# Changing an antibody Fv against a YlxR family protein

The target is a YlxR family protein from Arthrobacter: MALEWIGLMSLRHQPVRTCIGCRGRDDQANLVRWSAVNHGGVSVAEVDLRRRLMGRGAWLHPRPSCVELALKRKAFNRAFRGAVDTRGVEHWLHTLQEVSTSEPPA

The starting Fv, numbered sequentially along each chain: VH: DVQLQESGPSLVKPSQTLSLTCSVTGDSVTGLFWSWIRKFPGNRLEYMGYVLYDGGTRYNPSLKSRISITRDTSKNQYYLDLNSVTTEDTATYYCANFFAFYWGQGTLVTVSA VL: DIVLTQSPATLSVTPGNSVSLSCRASQSSISDVHWYQQKSHESPRLLIKYDSFRESGIPSRFSGSGSGTDFTLSINSVETEDFGMYFCQQSYKGPYTFGGGTKLEIK

Modelled complex:
């Protein structure tokens, strides 16, 4: 009975997560999940859209200020307990910052 | 799992507006950025533009005056409007997430009198 | 705009042999080149992201390499299911652009 109720909650409600950038709590629908994935001995931060990547998740607001703070503070390294390649996060930041101009980049 | 599906007309007359819908399941359209890409006859791909988490948009300059990408977060959908189409806009249109890492199935739109 | 030039346009190969597909950028020192496979009547499928990171579920015979202006997709021991179109894409600078594609076909 409790497991059934928990299952229904997960279908209808969003868990609250802490953004690793600003440390604010928010519904996970407003955050992006990142996971560390091993590529030939290199740990790489990757967006986890499918909820299929195993292990620890790191949650981040998709806004420039949170992404910048997470990168500056090496928050991915702390979240994943080790050195992590953040090129994917950096490129996402670059995309977010380009939207702030009046002219579309593509 | 994230899934994207395009819907809309397969035939549009010249000078009309081409309007397509992308239905997203398995994630919220507010959490990422969502894009439109088209493939012309002859296998040329063009990244048309995207809409971001806050509704901000970026468009390919070649389409700037004709393109609009919008979203409806209550329906978990985003949309393409391409104004004043010509036969040169005949293509397969894809919705996609991120930098085009995951693609919808594509919908062929023919612009013909 | 950053132009991506893929070569060769068509590559004929006997299954079991290895091939390399080239993608050259018009601007130096780019990164963020991604590789896609598209078979007839299918949507593009991501193979390699960020120059060299293989997407989950992609066979290890696929690998990406390169830096600056020259990027390569390598397919070790081509299998019959590998035939189709291959596209590179850059997401380094907007507008994001695709290469013209390489058709991989059976010899």
């Amino acid at each position: 009975m409790a497991l059934e109720w928990i299952g229904l909650m997960s279908l209808r409600h969003q868990p609250v997560r802490t953004c690793i950038g600003c440390r604010g709590r928010d519904d996970q629908a407003n955050l992006v999940r990142w996971s560390a994935v091993n590529h030939g001995g290199v740990s790489v931060a990757e967006v986890d859209l499918r909820r299929r990547l195993m292990g620890r998740g790191a949650w981040l607001h998709p806004r420039p200020s949170c992404v910048e703070l997470a990168l500056k503070r090496k928050a991915f390294n702390r979240a994943f307990r080790g050195a992590v390649d953040t090129r994917g996060v950096e490129h996402w930041l670059h995309t977010l910052q380009e939207v702030s101009t009046s002219e579309p980049p593509a | 799992d994230v899934q994207l599906q395009e819907s809309g007309p397969s035939l549009v007359k010249p000078s009309q507006t081409l309007s397509l819908t992308c239905s997203v399941t398995g994630d919220s359209v507010t959490g990422l950025f969502w894009s439109w890409i088209r493939k012309f006859p002859g296998n040329r791909l063009e990244y048309m533009g995207y809409v971001l988490y806050d509704g901000g948009t970026r468009y390919n300059p070649s389409l700037k005056s004709r393109i609009s990408i919008t979203r409806d977060t209550s329906k978990n959908q985003y949309y393409l409007d391409l104004n004043s189409v010509t036969t040169e806009d005949t293509a397969t249109y894809y919705c996609a997430n991120f930098f085009a890492f995951y693609w919808g199935q594509g919908t062929l739109v023919t612009v013909s009198a | 705009d950053i132009v991506l030039t893929q070569s060769p346009a068509t590559l004929s190969v006997t299954p079991g042999n290895s091939v390399s597909l080239s993608c050259r950028a018009s601007q130096s020192s780019i990164s963020d080149v991604h590789w896609y496979q598209q078979k007839s009547h299918e949507s593009p499928r991501l193979l390699i992201k960020y120059d060299s990171f293989r997407e989950s579920g992609i066979p290890s015979r696929f690998s990406g390499s390169g830096s600056g202006t020259d990027f390569t997709l390598s397919i070790n021991s081509v299998e019959t299911e590998d035939f189709g179109m291959y596209f590179c894409q850059q997401s380094y600078k907007g507008p994001y652009t695709f290469g013209g594609g390489t058709k991989l076909e059976i010899k």

None of these binders has been made or assayed, so every structure and binding effect is a prediction.

## VH Y to S at position 53, F to Y at 98 and Y to H at 102

This candidate's predicted engagement with the target fades relative to the starting design, which remains the current lead. The changes remove a ring from CDR-H2 and make two CDR-H3 rings more polar. Neither design docks reliably, so contacts cannot explain the result.

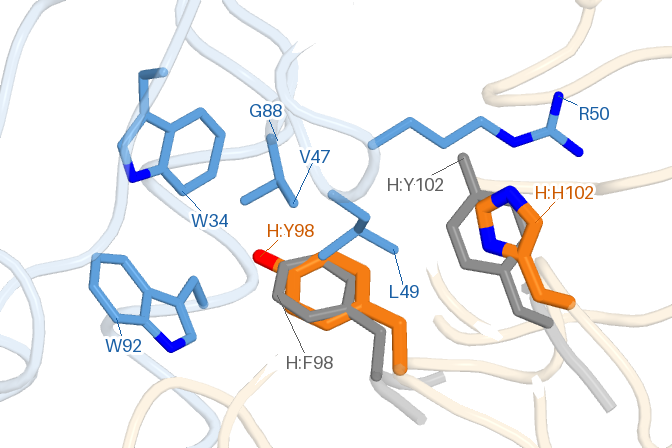
VH F to Y at 98 and Y to H at 102 appear with target L49, R50 and W92, with old side chains gray, new ones orange and target residues blue. Dashes in these pictures mark polar contacts in a single prediction; the text follows the consensus of the predictions, so the two can differ.

## VH L to E at position 32

The candidate's computed affinity comes out behind the current lead's. A charge replaces a hydrophobic side chain in CDR-H1. Charges are costly to bury, but with placement still uncertain, that explanation is only a possibility.

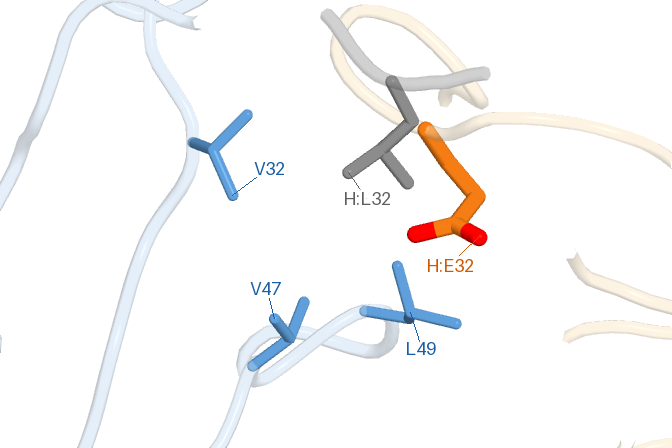
VH L to E at 32 is shown with target V32, V47 and L49.

## VH Y to Q at position 50 and VL F to T at position 53

The modelled complex holds together less tightly than the current lead's. CDR-H2 and CDR-L2 each trade an aromatic ring for a smaller polar group, and no dependable binding geometry reveals which matters.

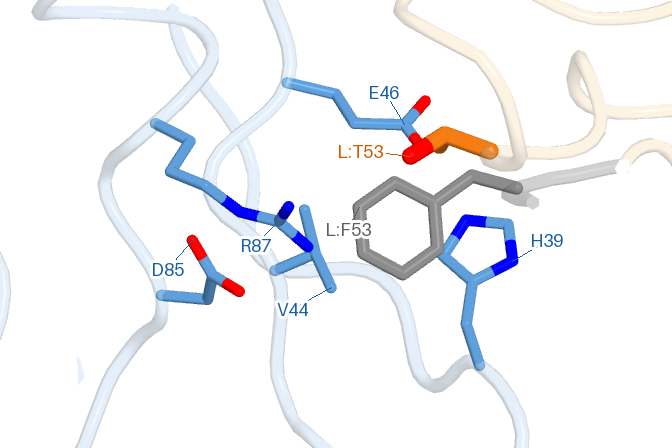
VL F to T at 53 is shown with target H39, V44 and R87.

## VH L to Y at position 32 and L to G at 52, VL P to M at position 95

Here the three changes lower predicted binding. They enlarge a CDR-H1 side chain, remove one from CDR-H2 and loosen the CDR-L3 backbone. The Fv's position remains unresolved, and so does the cause.

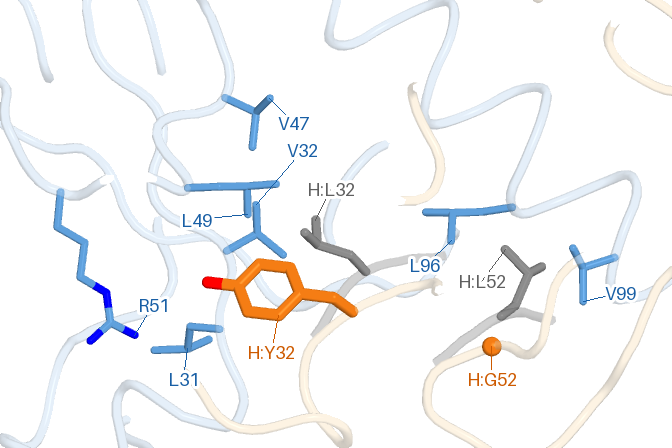
VH L to Y at 32 and L to G at 52 are shown with target V32, L49 and V99.

## VL Y to F at position 92

For this binder, Y to F is predicted to be binding-neutral, and the current lead stays. CDR-L3 loses only a hydroxyl, with no trustworthy contacts to compare.

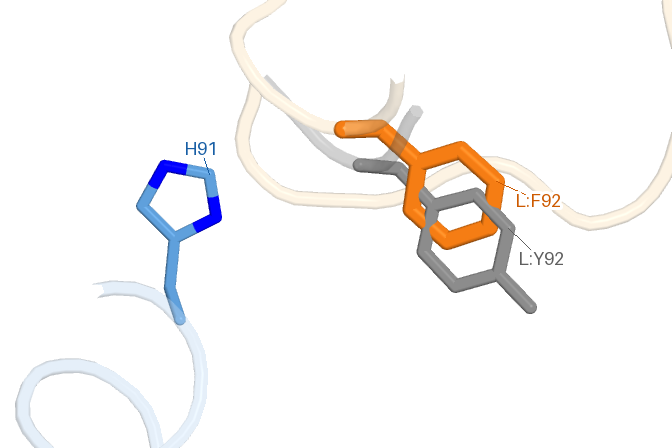
VL Y to F at 92 is shown with target H91.

## VH D to H at position 27

Carrying D to H, the Fv is expected to bind far more strongly, and it becomes the current lead. It now docks in a defined way, with VH H27 of CDR-H1 resting against L49 in a target loop. A largely neutral ring plausibly suits a leucine neighbor better than a carboxylate, which prefers water.

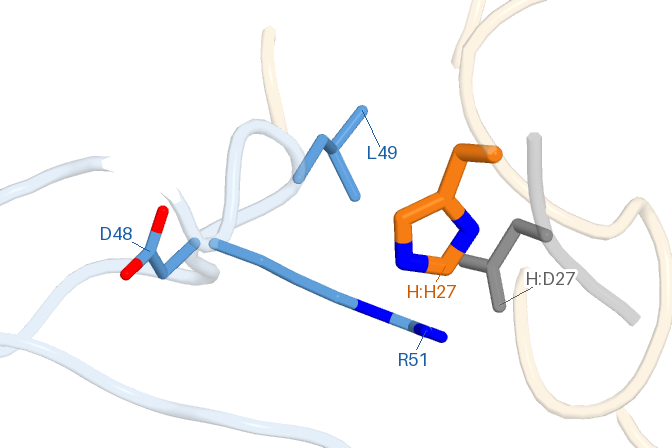
VH D to H at 27 is shown with target D48, L49 and R51.

## VH R to N at position 58

With R to N, predicted engagement fades and the change is dropped. In CDR-H2, VH R58 hydrogen-bonds to the backbone of target E98 and lies against V99 and E103. Asparagine only grazes E98, apparently lacking the reach. The Fv also shifts, and VH N97 leaves target L49.

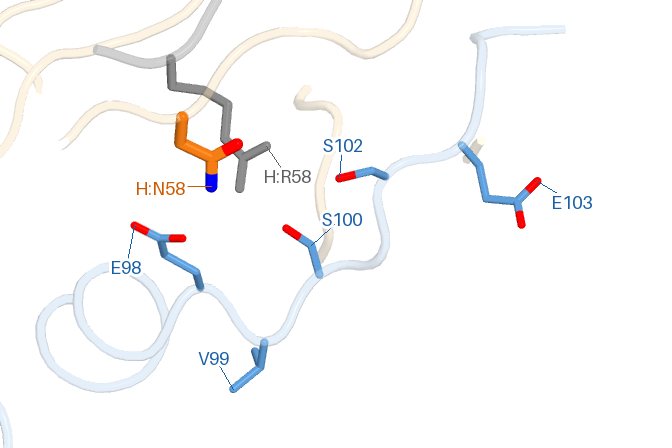
VH R to N at 58 is shown with target E98, V99 and E103.

## VH G to S at position 26, VL D to Y at position 32 and S to H at 91

This candidate comes out ahead in computed affinity, and all three changes enter the current lead. In CDR-L1, VL Y32 extends the aspartate's contact with target H91 to H94, along the same helix. In CDR-L3, VL H91 keeps a backbone hydrogen bond to target H91 and replaces serine's side-chain bond with packing. VH S26 brushes target R51, where glycine brushed L49.

Elsewhere, VH D1 and V2 gain backbone bonds to target R50 and L49, while VL Y96 loses its bond to T95. Broader coverage of the helix may help, but no single change can take the credit.

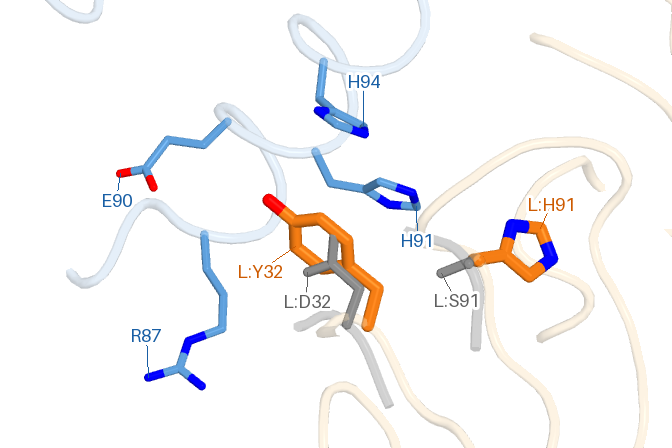
VL D to Y at 32 and S to H at 91 are shown with target H91 and H94.

## VH L to N at position 32

The complex is predicted to be much less tight than the current lead's. VH L32 nestles against target V32 and W92, whereas asparagine only skims V32, V47 and L49. VH F33 also loses W92, and VH D1 loses R50, despite new hydrogen bonds elsewhere. This hydrophobic patch seems to reject polar groups, consistent with the earlier glutamate and tyrosine candidates.

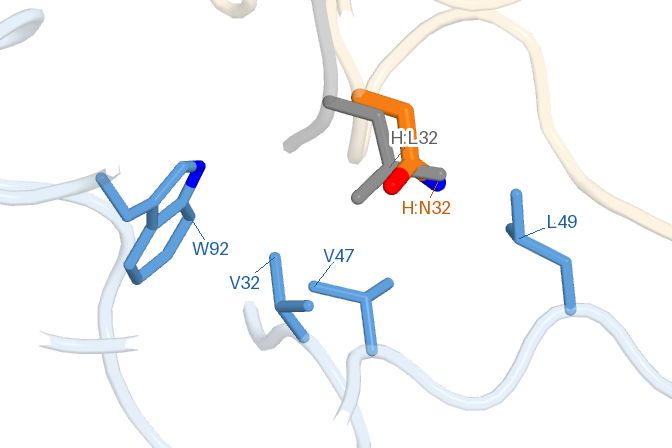
VH L to N at 32 is shown with target V32, V47, L49 and W92.

## VH Y to F at position 53

Here Y to F lowers modelled binding, so tyrosine stays. VH Y53 touches target P62, R63 and L96, but phenylalanine retains only P62. VH L32 loses target W92, and VH D1 its backbone bond to R50. Although no hydrogen bond is assigned to it, the hydroxyl may help seat the ring.

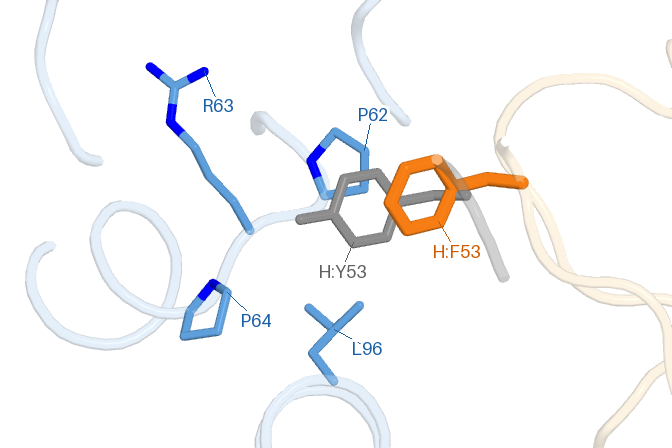
VH Y to F at 53 is shown with target P62, R63 and L96.

## VH Y to F at position 53, VL Y to F at position 32 and F to I at 53

For this binder, the combination hinders predicted binding. VH F53 again loses target R63 and L96, touching N30 and P62. VL F32 adds E90 to the tyrosine's contacts, and VL I53 keeps H39, V44 and R87.

VH L32 and F33 leave target W92, and VH Y50 leaves T95. New contacts toward the target's tail apparently cannot repay this. The VH change, already unfavorable alone, may be enough to explain the result.

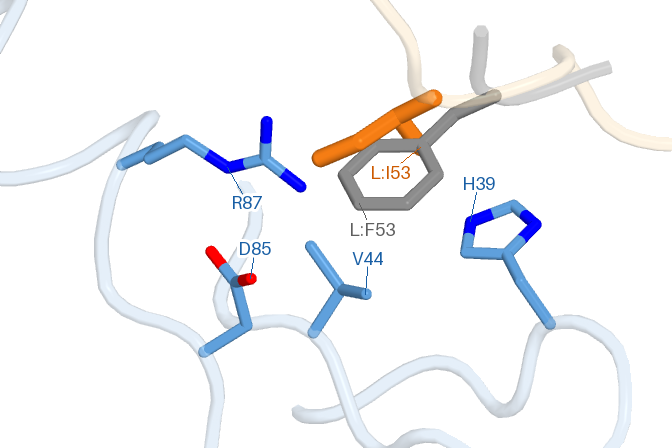
VL F to I at 53 is shown with target H39, V44 and R87.

## VH R to S at position 58, VL K to Y at position 49 and H to L at 91

Carrying these changes, the Fv is expected to bind about as well as the current lead, which stays. VH S58 gives up arginine's bond to the target E98 backbone. In the framework, VL Y49 exchanges a salt bridge with target E46 for hydrogen bonds and packing with H39 and E46. VL L91 preserves histidine's contacts.

VH Y102 and VL R54 lose bonds to target R50 and H39, respectively. Gains and losses may cancel, so the individual changes need not be neutral.

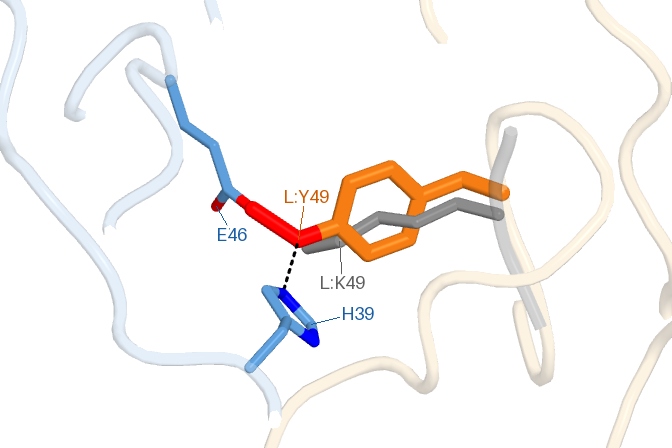
VL K to Y at 49 is shown with target H39 and E46.

## VH H to D at position 27, VL H to S at position 91 and P to K at 95

Predicted engagement fades sharply. In the current lead, VH H27 lies against target L49 and hydrogen-bonds to R51, while aspartate holds neither. VL S91 still contacts target H91, and VL position 95 makes no lasting contact with either side chain.

The Fv shifts, and VH D1 and V2 release the target loop, although VH R58 gains a salt bridge to E98. Given its earlier effect alone, VH position 27 is the likeliest cause.

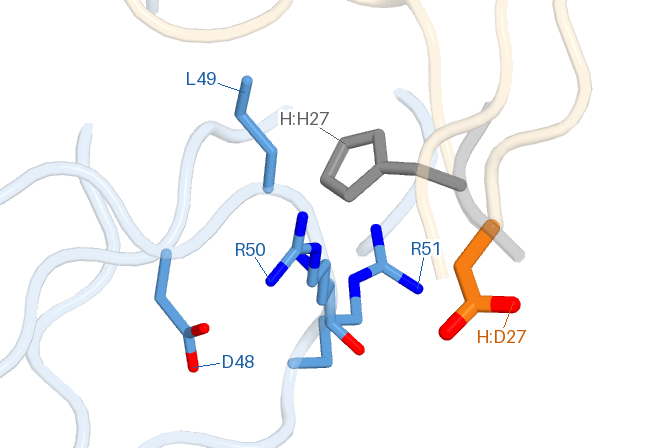
VH H to D at 27 is shown with target L49, R50 and R51.

## VH H to Q at position 27, VL S to D at position 56 and Y to F at 96

The computed affinity falls behind the current lead's. VH Q27 keeps target L49 but loses the R51 bond. VL D56 forms salt bridges with target R50 and R52, where serine hardly reached R50, but VL K49 now sits near the like-charged R50.

VL F96 lacks the hydroxyl that bonded to target E98, and VL G94 loses its E98 bond too. The exposed salt bridges seem insufficient compensation.

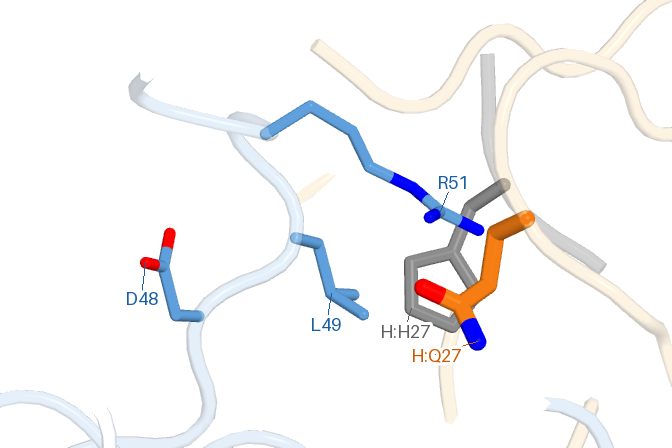
VH H to Q at 27 is shown with target L49 and R51.

## VH Y to H at position 50 and T to Y at 57, VL Y to N at position 96

This complex is modelled as less tight than the current lead's. VH Y57 improves on threonine's faint contact with target E103. However, VH H50 scarcely reaches T95, which tyrosine covered, and VL N96 loses the E98 bond. VH F98 also leaves T95, and VH D1 and V2 lose their backbone bonds. The smaller side chains probably loosen the hold on the helix.

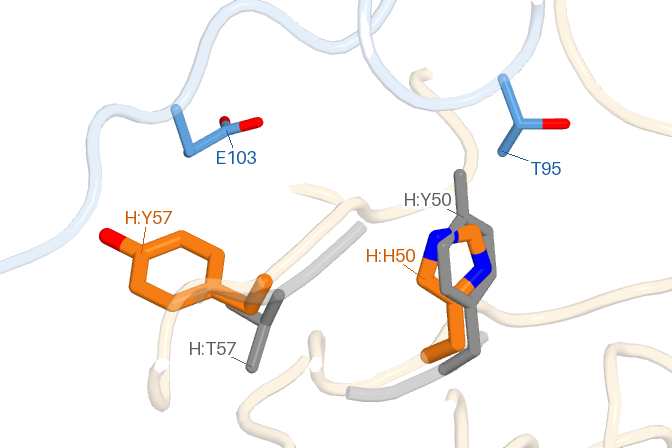
VH T to Y at 57 and Y to H at 50 are shown with target E103 and T95.

## VH Y to W at position 102 and VL F to Y at position 53

Here the pair raises predicted binding, and both changes join the current lead. VL Y53 keeps target V44 and R87, gives up H39, and adds packing and a hydrogen bond with D85. VH W102 lies against target R50 but loses tyrosine's bond to it and its L49 contact.

VH D1 and V2 lose their backbone bonds, and VL E55 trades its salt bridge with target R50 for proximity to the like-charged E46. The D85 bond and a broader ring against arginine may outweigh these costs, though neither change is tested alone.

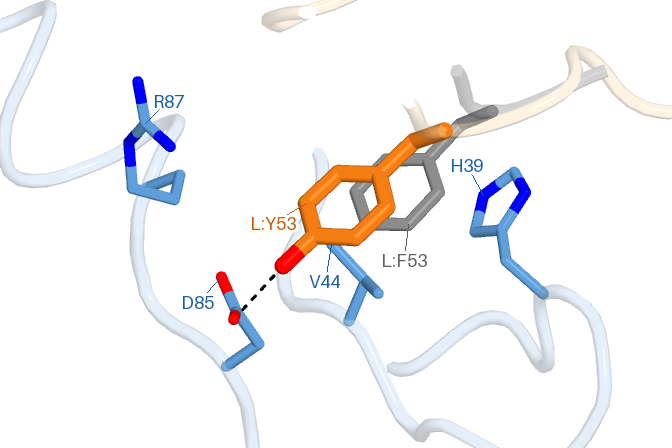
VL F to Y at 53 is shown with target V44, D85 and R87.

## VH Y to F at position 59

For this binder, Y to F leaves expected binding about unchanged, and the current lead stays. Neither ring holds a persistent target contact, so this CDR-H2 hydroxyl probably contributes little.

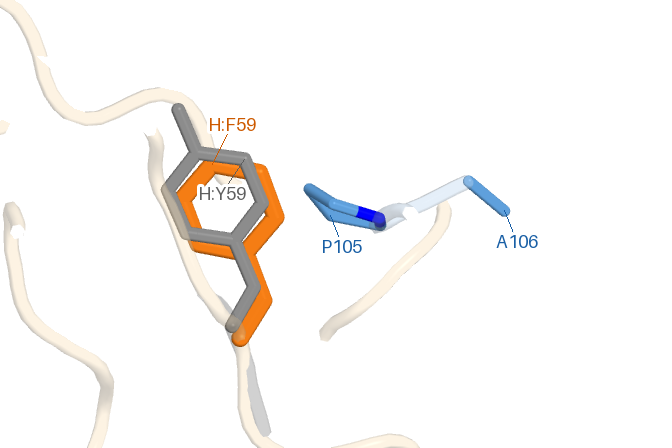
VH Y to F at 59 is shown with target P105 and A106.

## What the predictions favor against this target

The best design carries VH S26, H27 and W102 with VL Y32, Y53 and H91. It has a confidently modelled interface and far better predicted binding than the start.

Its sequence is: VH: DVQLQESGPSLVKPSQTLSLTCSVTSHSVTGLFWSWIRKFPGNRLEYMGYVLYDGGTRYNPSLKSRISITRDTSKNQYYLDLNSVTTEDTATYYCANFFAFWWGQGTLVTVSA VL: DIVLTQSPATLSVTPGNSVSLSCRASQSSISYVHWYQQKSHESPRLLIKYDSYRESGIPSRFSGSGSGTDFTLSINSVETEDFGMYFCQQHYKGPYTFGGGTKLEIK

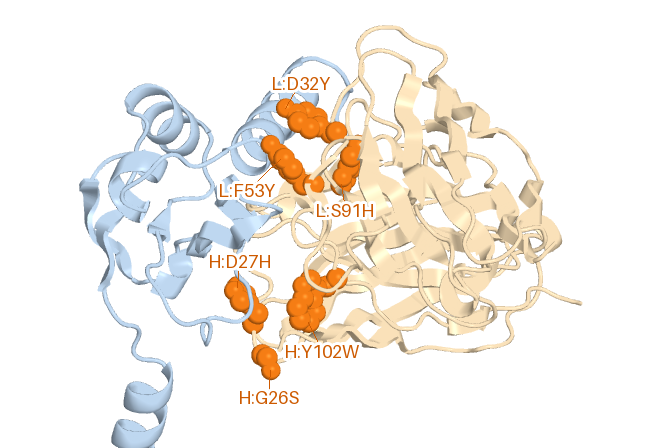
The final complex shows the target in pale blue, the Fv in pale orange and side chains that differ from the start as orange spheres.

The clearest preferences are histidine at VH 27 against target L49, and leucine at VH 32 against V32 and W92. The predictions also favor tyrosine at VH 53, spanning target P62, R63 and L96, and arginine's long reach at VH 58.

Aromatic side chains at VH 33, 50, 98 and 99 and VL 32 and 50 cover the target helix from H91 to L96. VL Y96 bonds to target E98, VL Y53 bonds to D85, and VH W102 covers R50. Support for these comes from contacts and combined changes, so it is less direct.

The predictions argue against aspartate at VH 27, polar or charged groups at VH 32, and removing the VH Y53 hydroxyl. They also disfavor gaining peripheral contacts while giving up the hold on target W92, T95 or E98.